# Antibody substitutions against a Cellulomonas PTS transporter subunit EIIB

The target is PTS transporter subunit EIIB from an unclassified Cellulomonas.

Target sequence: MTEVDAARVADALLAAVGGVGNIALLTRCWARLRFELVNPDAVDRDAVSAVPEVVLGVHQHGQFQVVLRAGLLETFAALENLLLQPRPAQDRRDEDAPYER

Starting Fv, with heavy (HC) and light (LC) chains each numbered sequentially: VH: EVQLQESGPSLVKPSQTLSLTCSVTGDSLRHLYWSWIRKFPGNKLEYMGYINIHGAAIYHPSLKSRISITRDTSKNQHYLQLSSVTTEDTATYYCANVQGDYWGEGTLVTVSA VL: DIVLTQSPATLSVTPGDSVSLSCRASQSVSDNLHWYQQKSHESPRLLIKYATDLQSGIPSRFSGSGSGTDFTLSINSVETEDFGMYFCQQTDRSPFTFGGGTKLEIK

Folding the sequences together gives this model.
Amino acid sequence: MTEVDAARVADALLAAVGGVGNIALLTRCWARLRFELVNPDAVDRDAVSAVPEVVLGVHQHGQFQVVLRAGLLETFAALENLLLQPRPAQDRRDEDAPYER
Amino acid sequence: EVQLQESGPSLVKPSQTLSLTCSVTGDSLRHLYWSWIRKFPGNKLEYMGYINIHGAAIYHPSLKSRISITRDTSKNQHYLQLSSVTTEDTATYYCANVQGDYWGEGTLVTVSA
Amino acid sequence: DIVLTQSPATLSVTPGDSVSLSCRASQSVSDNLHWYQQKSHESPRLLIKYATDLQSGIPSRFSGSGSGTDFTLSINSVETEDFGMYFCQQTDRSPFTFGGGTKLEIK
Repeated sequence: MTEVDAARVADALLAAVGGVGNIALLTRCWARLRFELVNPDAVDRDAVSAVPEVVLGVHQHGQFQVVLRAGLLETFAALENLLLQPRPAQDRRDEDAPYER
Repeated sequence: EVQLQESGPSLVKPSQTLSLTCSVTGDSLRHLYWSWIRKFPGNKLEYMGYINIHGAAIYHPSLKSRISITRDTSKNQHYLQLSSVTTEDTATYYCANVQGDYWGEGTLVTVSA
Repeated sequence: DIVLTQSPATLSVTPGDSVSLSCRASQSVSDNLHWYQQKSHESPRLLIKYATDLQSGIPSRFSGSGSGTDFTLSINSVETEDFGMYFCQQTDRSPFTFGGGTKLEIK
């Protein structure tokens, strides 16, 4: 999976699970992305299934879990980047650049 | 590099509230999830809870009635409050990120009359 | 709560020995089992994530295996700096839990 593909998949999954405001904790295992969600009912299951790289999405163990065909680690890193982007202006004094998409 | 440091009183009397601060410095200001873990005498570890990216805390169910985890993003600090302590709360308290790759040095808190 | 049972409680070895430490989960945790080392007067140090993923800066003599309920941390040719406590942790579901630990000590 290319870096561009991982960024696209991450953006699609982020939107499908209800956006940054709906993610309480993002983790993974070797096979799955694992989203602990503020509101699990906000998941757009059709949008998740529409992502070509997604094998399945399932609510399990208090999480929404997503299996990818490939690129799990790259997609997880891309999602982490999206979650780590600070609110503008409130988080400014850091010398490190804000994360890209 | 990330550095975490716990601070607060090392002696607390029964029935009081234990209050600790974790100060985070270094390049890891981008880490989103901060947790408290404690180690009892006898090497038993307990994951007490964590604070998520929105400032909401998730607690171990056995502690939920008396624990509070909060943060101040402007100071890059997060806080533990544990009310109504007993001698069974004597432990070394650590702050860490949820991923587990950064830990504070730990601070021993003794609960004693 | 998922209970993690570590065995043995204490393992006495001579430097150069190869050892295996066991962690057994009361129900499947998939591969969400992680290993920590804690030496005297130090904080826990993450060695292995997701059962098998050796963390950056950890010597290659450490390795992890297993999935589901049975997990093993292996140390090939123990060195003197390896003595201390070893804990497993699961993060498959809340509450996250730790095993009771294995003490690795010099014989």

All structures and binding effects here come from computation rather than experiment.

## Trial 1: HC Ile58Arg

HC Ile58Arg, in CDR-H2, improves predicted binding over the starting design. The isoleucine has no lasting contact with the target, while arginine lies against target Ala24 and hydrogen-bonds to the backbone of target Leu37. Its length and polar tip probably let it bridge the gap.

The antibody also repositions, bringing HC Leu32 against target Glu80 and HC Tyr50 against target Ala24. This variant becomes the reference, the design that subsequent trials build on and are compared with.

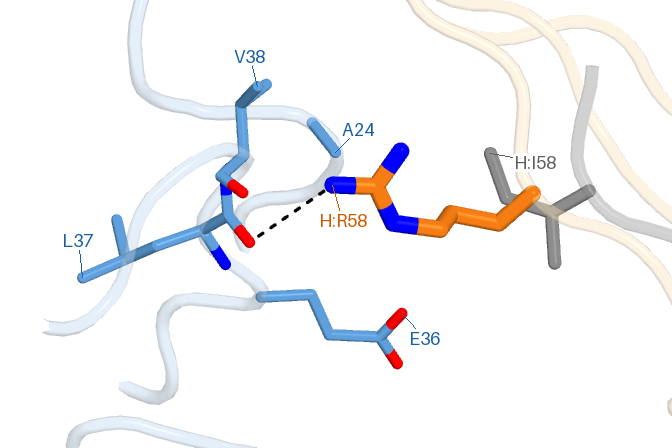
HC Ile58Arg with target Ala24, Glu36, Leu37 and Val38, showing the old side chain in gray, the new one in orange and the target residues in blue. Only one of the repeated predictions is pictured each time, with dashes for its possible hydrogen bonds; the discussion ignores those that don't recur across predictions.

## Trial 2: HC Tyr33Phe

With HC Tyr33Phe in CDR-H1, predicted binding is reduced. Tyrosine rests on target Leu25 and hydrogen-bonds to the backbone of target Leu26. Phenylalanine touches both leucines, in a shifted pose, but cannot make the bond. The hydroxyl seems to contribute something the ring alone cannot, and tyrosine stays.

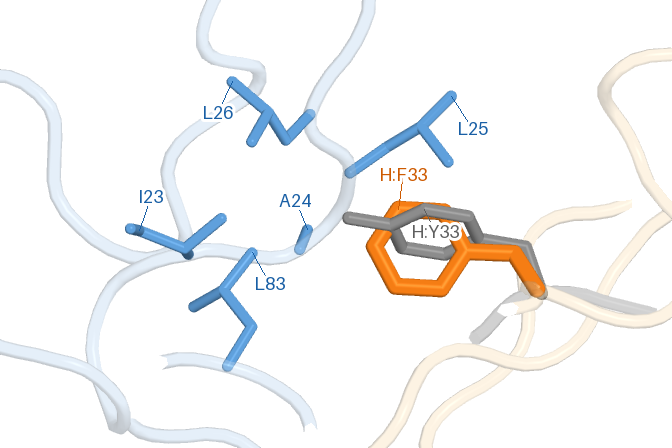
HC Tyr33Phe beside target Ile23 to Leu26 and Leu83.

## Trial 3: HC Leu32Gln

HC Leu32Gln, also in CDR-H1, underperforms badly in silico. The leucine sits against Glu80, Leu83 and Leu84 on a target helix. A polar amide is plausibly a poor partner for those leucines, but the variant has no reliably predicted binding mode, so its contacts cannot be read. The reference keeps leucine.

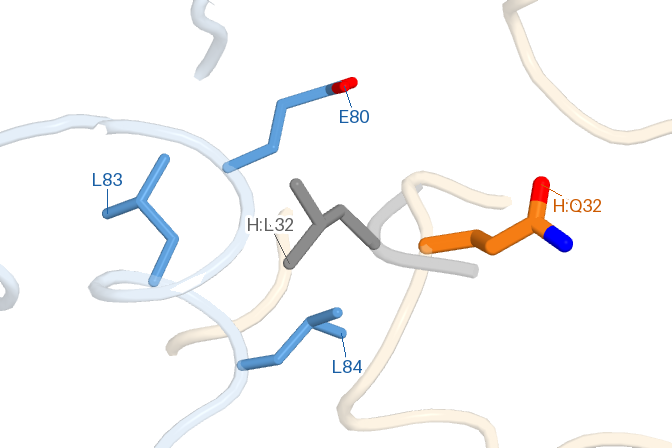
HC Leu32Gln, overlaid on the reference pose, with target Glu80, Leu83 and Leu84.

## Trial 4: HC Arg58Ser

Predicted binding is reduced by HC Arg58Ser. Serine gives up the arginine's contact with target Ala24 and its bond to the Leu37 backbone, and HC Tyr50 also comes away from target Ala24. Like the original isoleucine, serine appears too short to engage this strand. Arginine is retained.

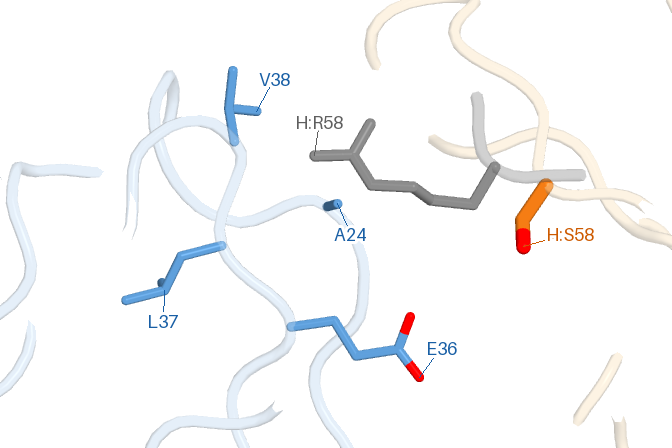
HC Arg58Ser near target Ala24, Glu36, Leu37 and Val38.

## Trial 5: HC Tyr50Leu

HC Tyr50Leu, in CDR-H2, outperforms the reference in silico. Tyrosine contacts target Ala24 and Leu25 and hydrogen-bonds to target Glu36. Leucine keeps only the Leu25 contact, but HC Arg58 now forms a salt bridge with that glutamate.

A likely reading is that the smaller side chain preserves the hydrophobic contact while freeing the carboxylate for a charged partner. Leucine joins the reference.

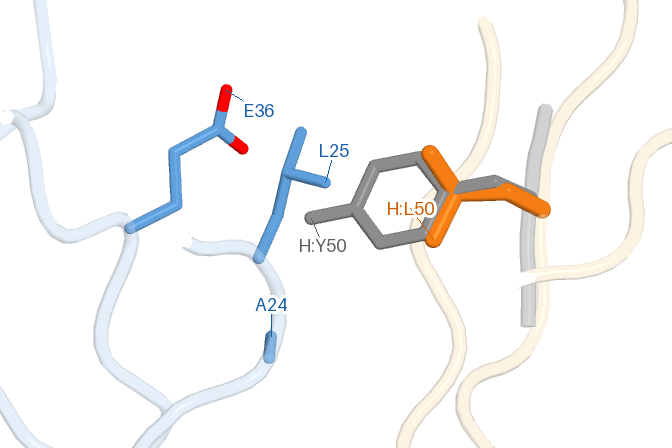
HC Tyr50Leu with target Ala24, Leu25 and Glu36.

## Trial 6: HC Tyr33Ser

For HC Tyr33Ser, predicted binding is sharply reduced. Serine only grazes target Leu25, the bond to the target's Leu26 backbone is gone, and the antibody adopts a different pose. A hydroxyl apparently does little without the ring that carries it out to the target and covers the leucine. The substitution is discarded.

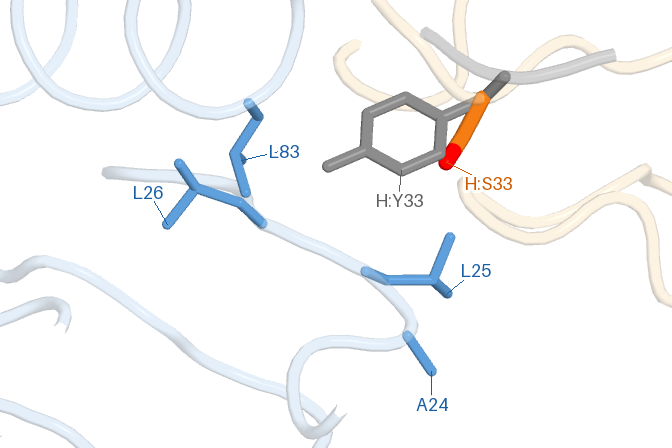
HC Tyr33Ser among target Ala24, Leu25, Leu26 and Leu83.

## Trial 7: LC Ser30Val

In CDR-L1, LC Ser30Val improves predicted binding. Serine just brushes target Cys29, whereas valine settles against it, and LC Asn32 loses its own contact with that residue. Cysteine is fairly hydrophobic, so a small nonpolar neighbor probably suits it better than a hydroxyl. Valine is carried forward.

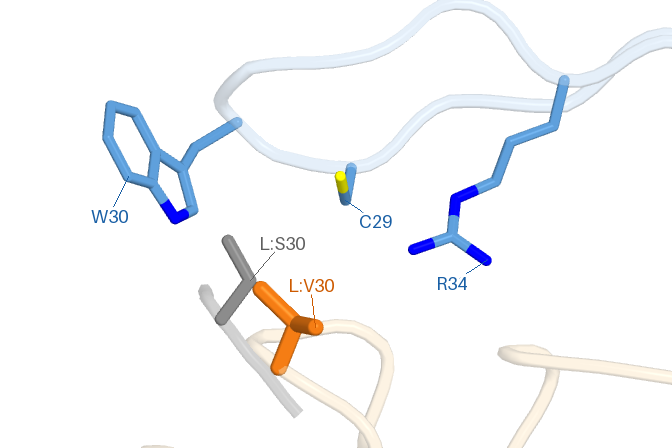
LC Ser30Val next to target Cys29, Trp30 and Arg34.

## Trial 8: HC Tyr33Ala

HC Tyr33Ala underperforms by a wide margin in silico. Alanine keeps neither the contact with target Leu25 nor the bond to the Leu26 backbone. As the antibody moves, HC Val98 meets target Leu25, but HC Arg58 loses its bond to the target's Leu37 backbone.

Tyrosine remains. Across the replacements here, losing the ring appears to cost more than losing only the hydroxyl.

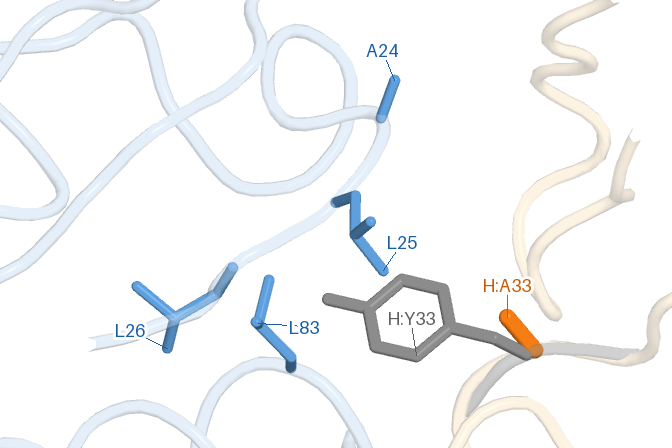
HC Tyr33Ala with target Ala24, Leu25, Leu26 and Leu83.

## Trial 9: LC Asp31Trp

LC Asp31Trp, in CDR-L1, greatly reduces predicted binding. Both side chains lie against target Cys29 and Trp30, but only aspartate hydrogen-bonds to the Trp30 backbone. The variant also separates HC Leu50 from target Leu25 and LC Tyr50 from target Arg28. This suggests that the bulky indole both removes a polar anchor and unsettles the wider fit, and it is not kept.

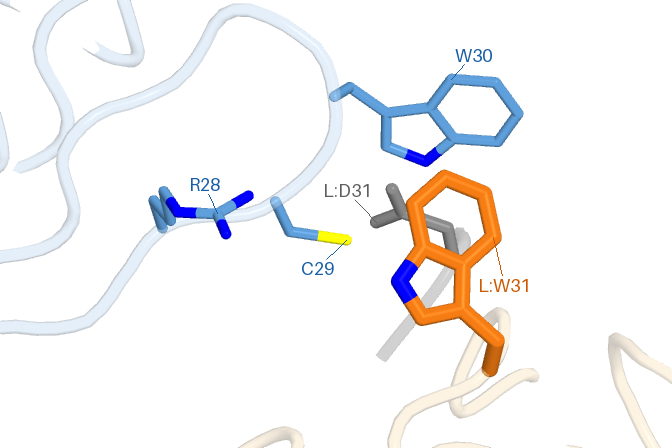
LC Asp31Trp beside target Arg28, Cys29 and Trp30.

## Trial 10: LC Asn32Tyr

Predicted binding is much reduced with LC Asn32Tyr, at the next CDR-L1 position. Tyrosine hydrogen-bonds to the backbone of target Arg28, just as asparagine does. The losses fall on its neighbors: LC Val30 and LC Asp31 leave target Cys29, and LC Asp31 no longer bonds to the target's Trp30 backbone. The ring may be too large to let the loops sit together. The reference stands.

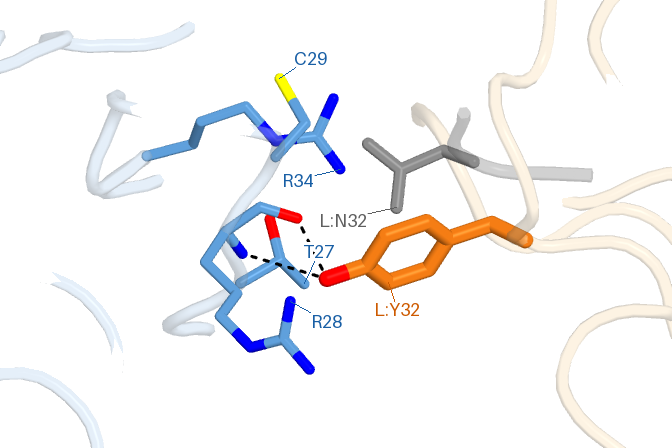
LC Asn32Tyr with target Thr27, Arg28, Cys29 and Arg34.

## Trial 11: LC Tyr50Gln

LC Tyr50Gln, in CDR-L2, strongly underperforms in silico. Tyrosine lies against target Arg28, which glutamine scarcely reaches. LC Val30 picks up target Trp30, but LC Asp31 loses its contact with target Cys29 and its bond to the Trp30 backbone. An aromatic face is a good partner for arginine and may help hold this whole target loop in place. Tyrosine stays.

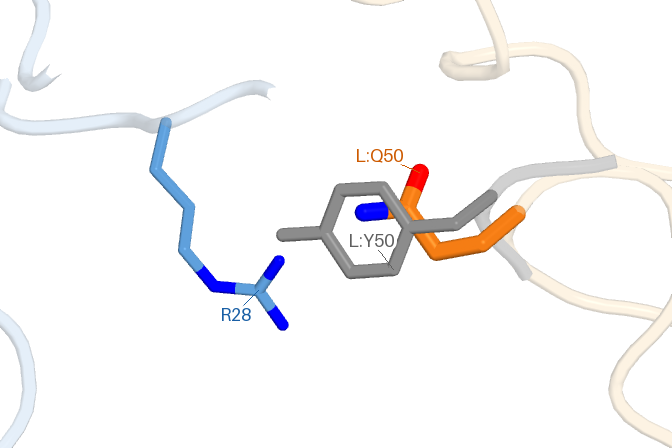
LC Tyr50Gln and target Arg28.

## Trial 12: HC Arg58Tyr

With HC Arg58Tyr, predicted binding is severely reduced. In the reference, arginine engages target Ala24, the Glu36 carboxylate and the Leu37 backbone. The variant yields no trustworthy pose to compare. Tyrosine cannot form the salt bridge, and the position seems to need arginine's flexible reach and charge rather than size alone. Arginine is kept.

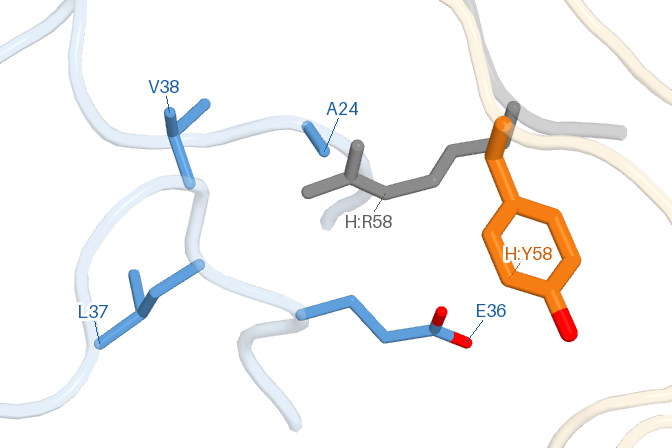
HC Arg58Tyr near target Ala24, Glu36, Leu37 and Val38.

## Trial 13: LC Asp92Glu

LC Asp92Glu, in CDR-L3, reduces predicted binding substantially. Glutamate preserves the salt bridge to target Arg34 and the hydrogen bond from its own backbone to target Gln63. Only the bond from its backbone to Arg34 disappears. The extra methylene may strain the geometry, but the contacts do not account for so large a drop. Aspartate remains.

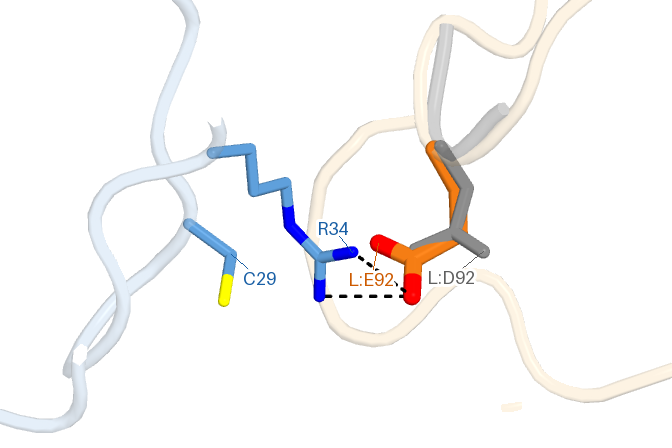
LC Asp92Glu with target Cys29 and Arg34.

## Trial 14: HC Asn52Val

In CDR-H2, HC Asn52Val falls far below the reference in silico. Asparagine hydrogen-bonds to the backbone of target Ile23 and Ala24, while valine only skims Ala24. HC Ala56 and HC Arg58 also lose target Ala24, and the arginine's bond to the Leu37 backbone goes.

LC Tyr50 and LC Asp53 gain contacts with target Trp30, evidently without compensating. The amide probably fastens CDR-H2 to the target's exposed backbone, and it is retained.

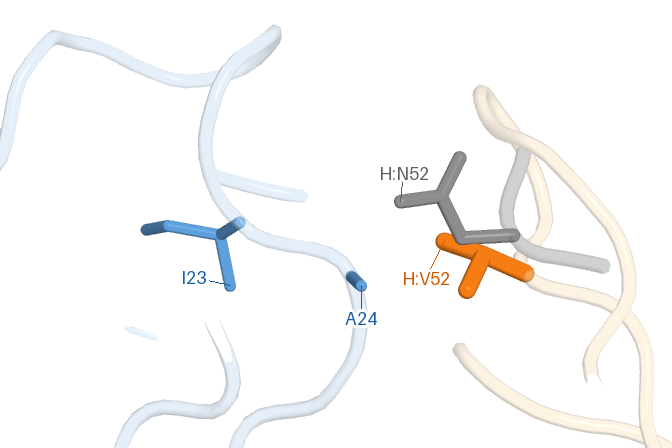
HC Asn52Val beside target Ile23 and Ala24.

## Trial 15: HC Ile53Tyr

HC Ile53Tyr, one position along CDR-H2, reduces predicted binding. Either side chain contacts target Leu84, so the contacts offer little explanation. The antibody does sit somewhat differently, perhaps to accommodate a ring that brings no new interaction. The reference keeps isoleucine.

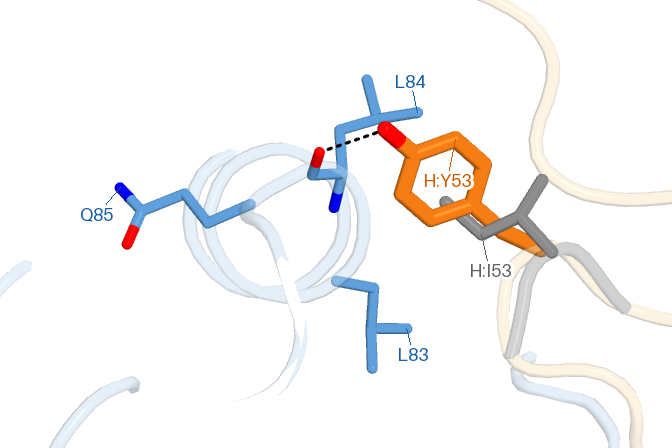
HC Ile53Tyr with target Leu83, Leu84 and Gln85.

## Trial 16: HC Asn52Thr

Predicted binding is heavily reduced by HC Asn52Thr. No dependable pose emerges, so the fate of the bonds to target Ile23 and Ala24 is unknown. Threonine is polar, but like valine it is short and beta-branched, which suggests that the asparagine's shape matters along with its polarity. The substitution is dropped.

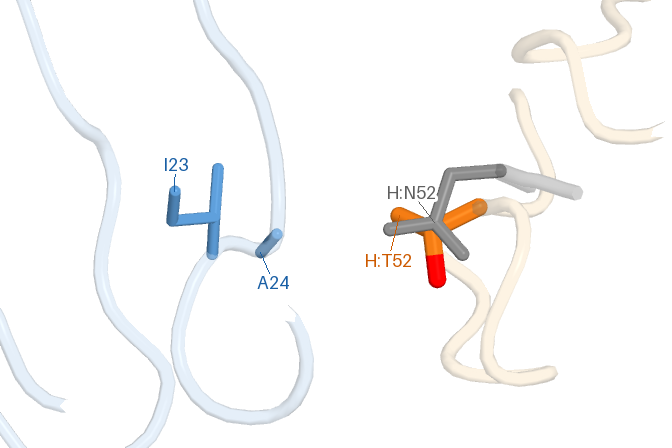
HC Asn52Thr next to target Ile23 and Ala24.

## Trial 17: LC Asn32Ser

LC Asn32Ser outperforms the reference in silico. Serine trades the asparagine's bond to the target's Arg28 backbone for a hydrogen bond to target Arg34, and the backbone of LC Thr91 now bonds to that arginine too.

A smaller polar residue may give target Arg34 room to settle between CDR-L1 and CDR-L3, which also fits the poor showing of tyrosine here. This variant becomes the reference.

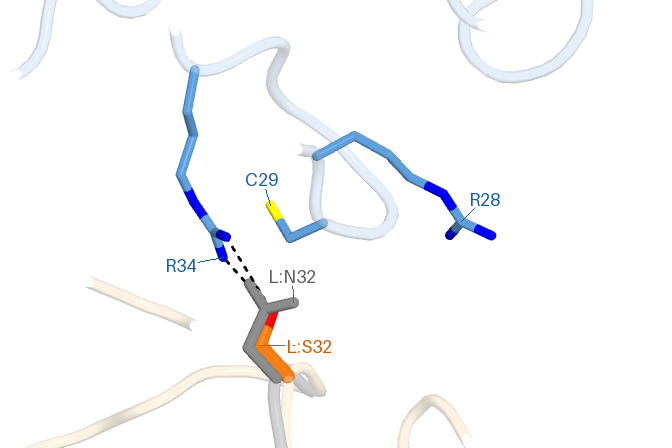
LC Asn32Ser with target Arg28, Cys29 and Arg34.

## Trial 18: LC Asp92Arg

LC Asp92Arg underperforms in silico. The salt bridge to target Arg34 gives way to positive charges in close proximity. The antibody adjusts its position, and the new residue's backbone hydrogen-bonds to target Arg34 and Gln63.

Repulsion probably contributes, but charge cannot be the whole story, since glutamate keeps the salt bridge and suffers a larger drop against its own reference. Aspartate stays.

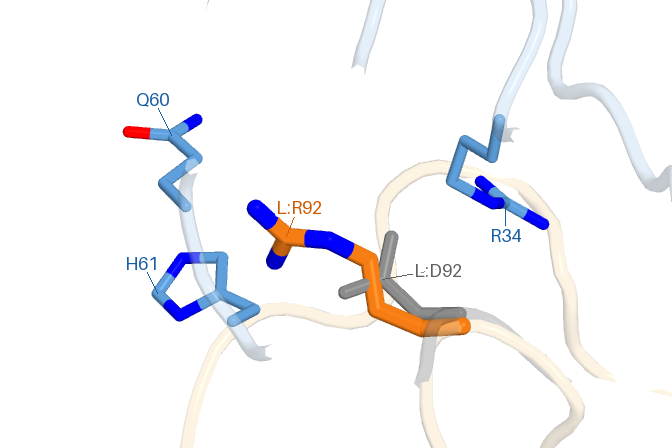
LC Asp92Arg near target Arg34, Gln60 and His61.

## The resulting design

The best design overall is the trial 17 variant, HC Tyr50Leu + HC Ile58Arg + LC Ser30Val + LC Asn32Ser. Its predicted binding is greatly improved over the start, and its interface is modelled with confidence.

Final Fv: VH: EVQLQESGPSLVKPSQTLSLTCSVTGDSLRHLYWSWIRKFPGNKLEYMGLINIHGAARYHPSLKSRISITRDTSKNQHYLQLSSVTTEDTATYYCANVQGDYWGEGTLVTVSA VL: DIVLTQSPATLSVTPGDSVSLSCRASQSVVDSLHWYQQKSHESPRLLIKYATDLQSGIPSRFSGSGSGTDFTLSINSVETEDFGMYFCQQTDRSPFTFGGGTKLEIK

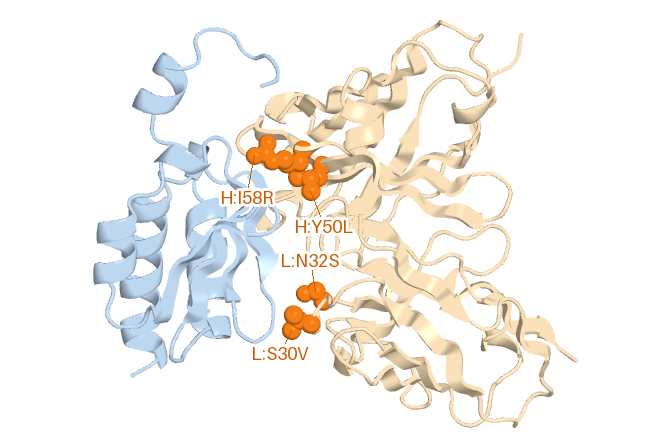
The final complex, with the target in pale blue, the antibody in pale orange and the side chains that differ from the start as orange spheres.

## What the predictions favor against this target

On the heavy chain, the predictions favor aliphatic side chains against the target's leucines: HC Leu32 and HC Ile53 at the helix carrying Leu83 and Leu84, and HC Leu50 on Leu25. The nearby target backbone calls for well-placed polar groups, with HC Tyr33 bonding to Leu26 and HC Asn52 to Ile23 and Ala24. Long, positive HC Arg58 serves both target Glu36 and the Leu37 backbone.

On the light chain, the target's Arg28 to Trp30 stretch is best matched by aromatic LC Tyr50, small hydrophobic LC Val30 and hydrogen-bonding LC Asp31. Target Arg34 is best met by small, polar LC Ser32 and short, acidic LC Asp92.

The predictions argue against large rings at LC 31, LC 32, HC 53 and HC 58, glutamine at HC 32 or LC 50, short residues at HC 33 or HC 58, beta-branching at HC 52 and positive charge at LC 92. Even conservative substitutions such as HC Tyr33Phe and LC Asp92Glu reduce predicted binding, so the exact length and placement of polar groups appear to matter.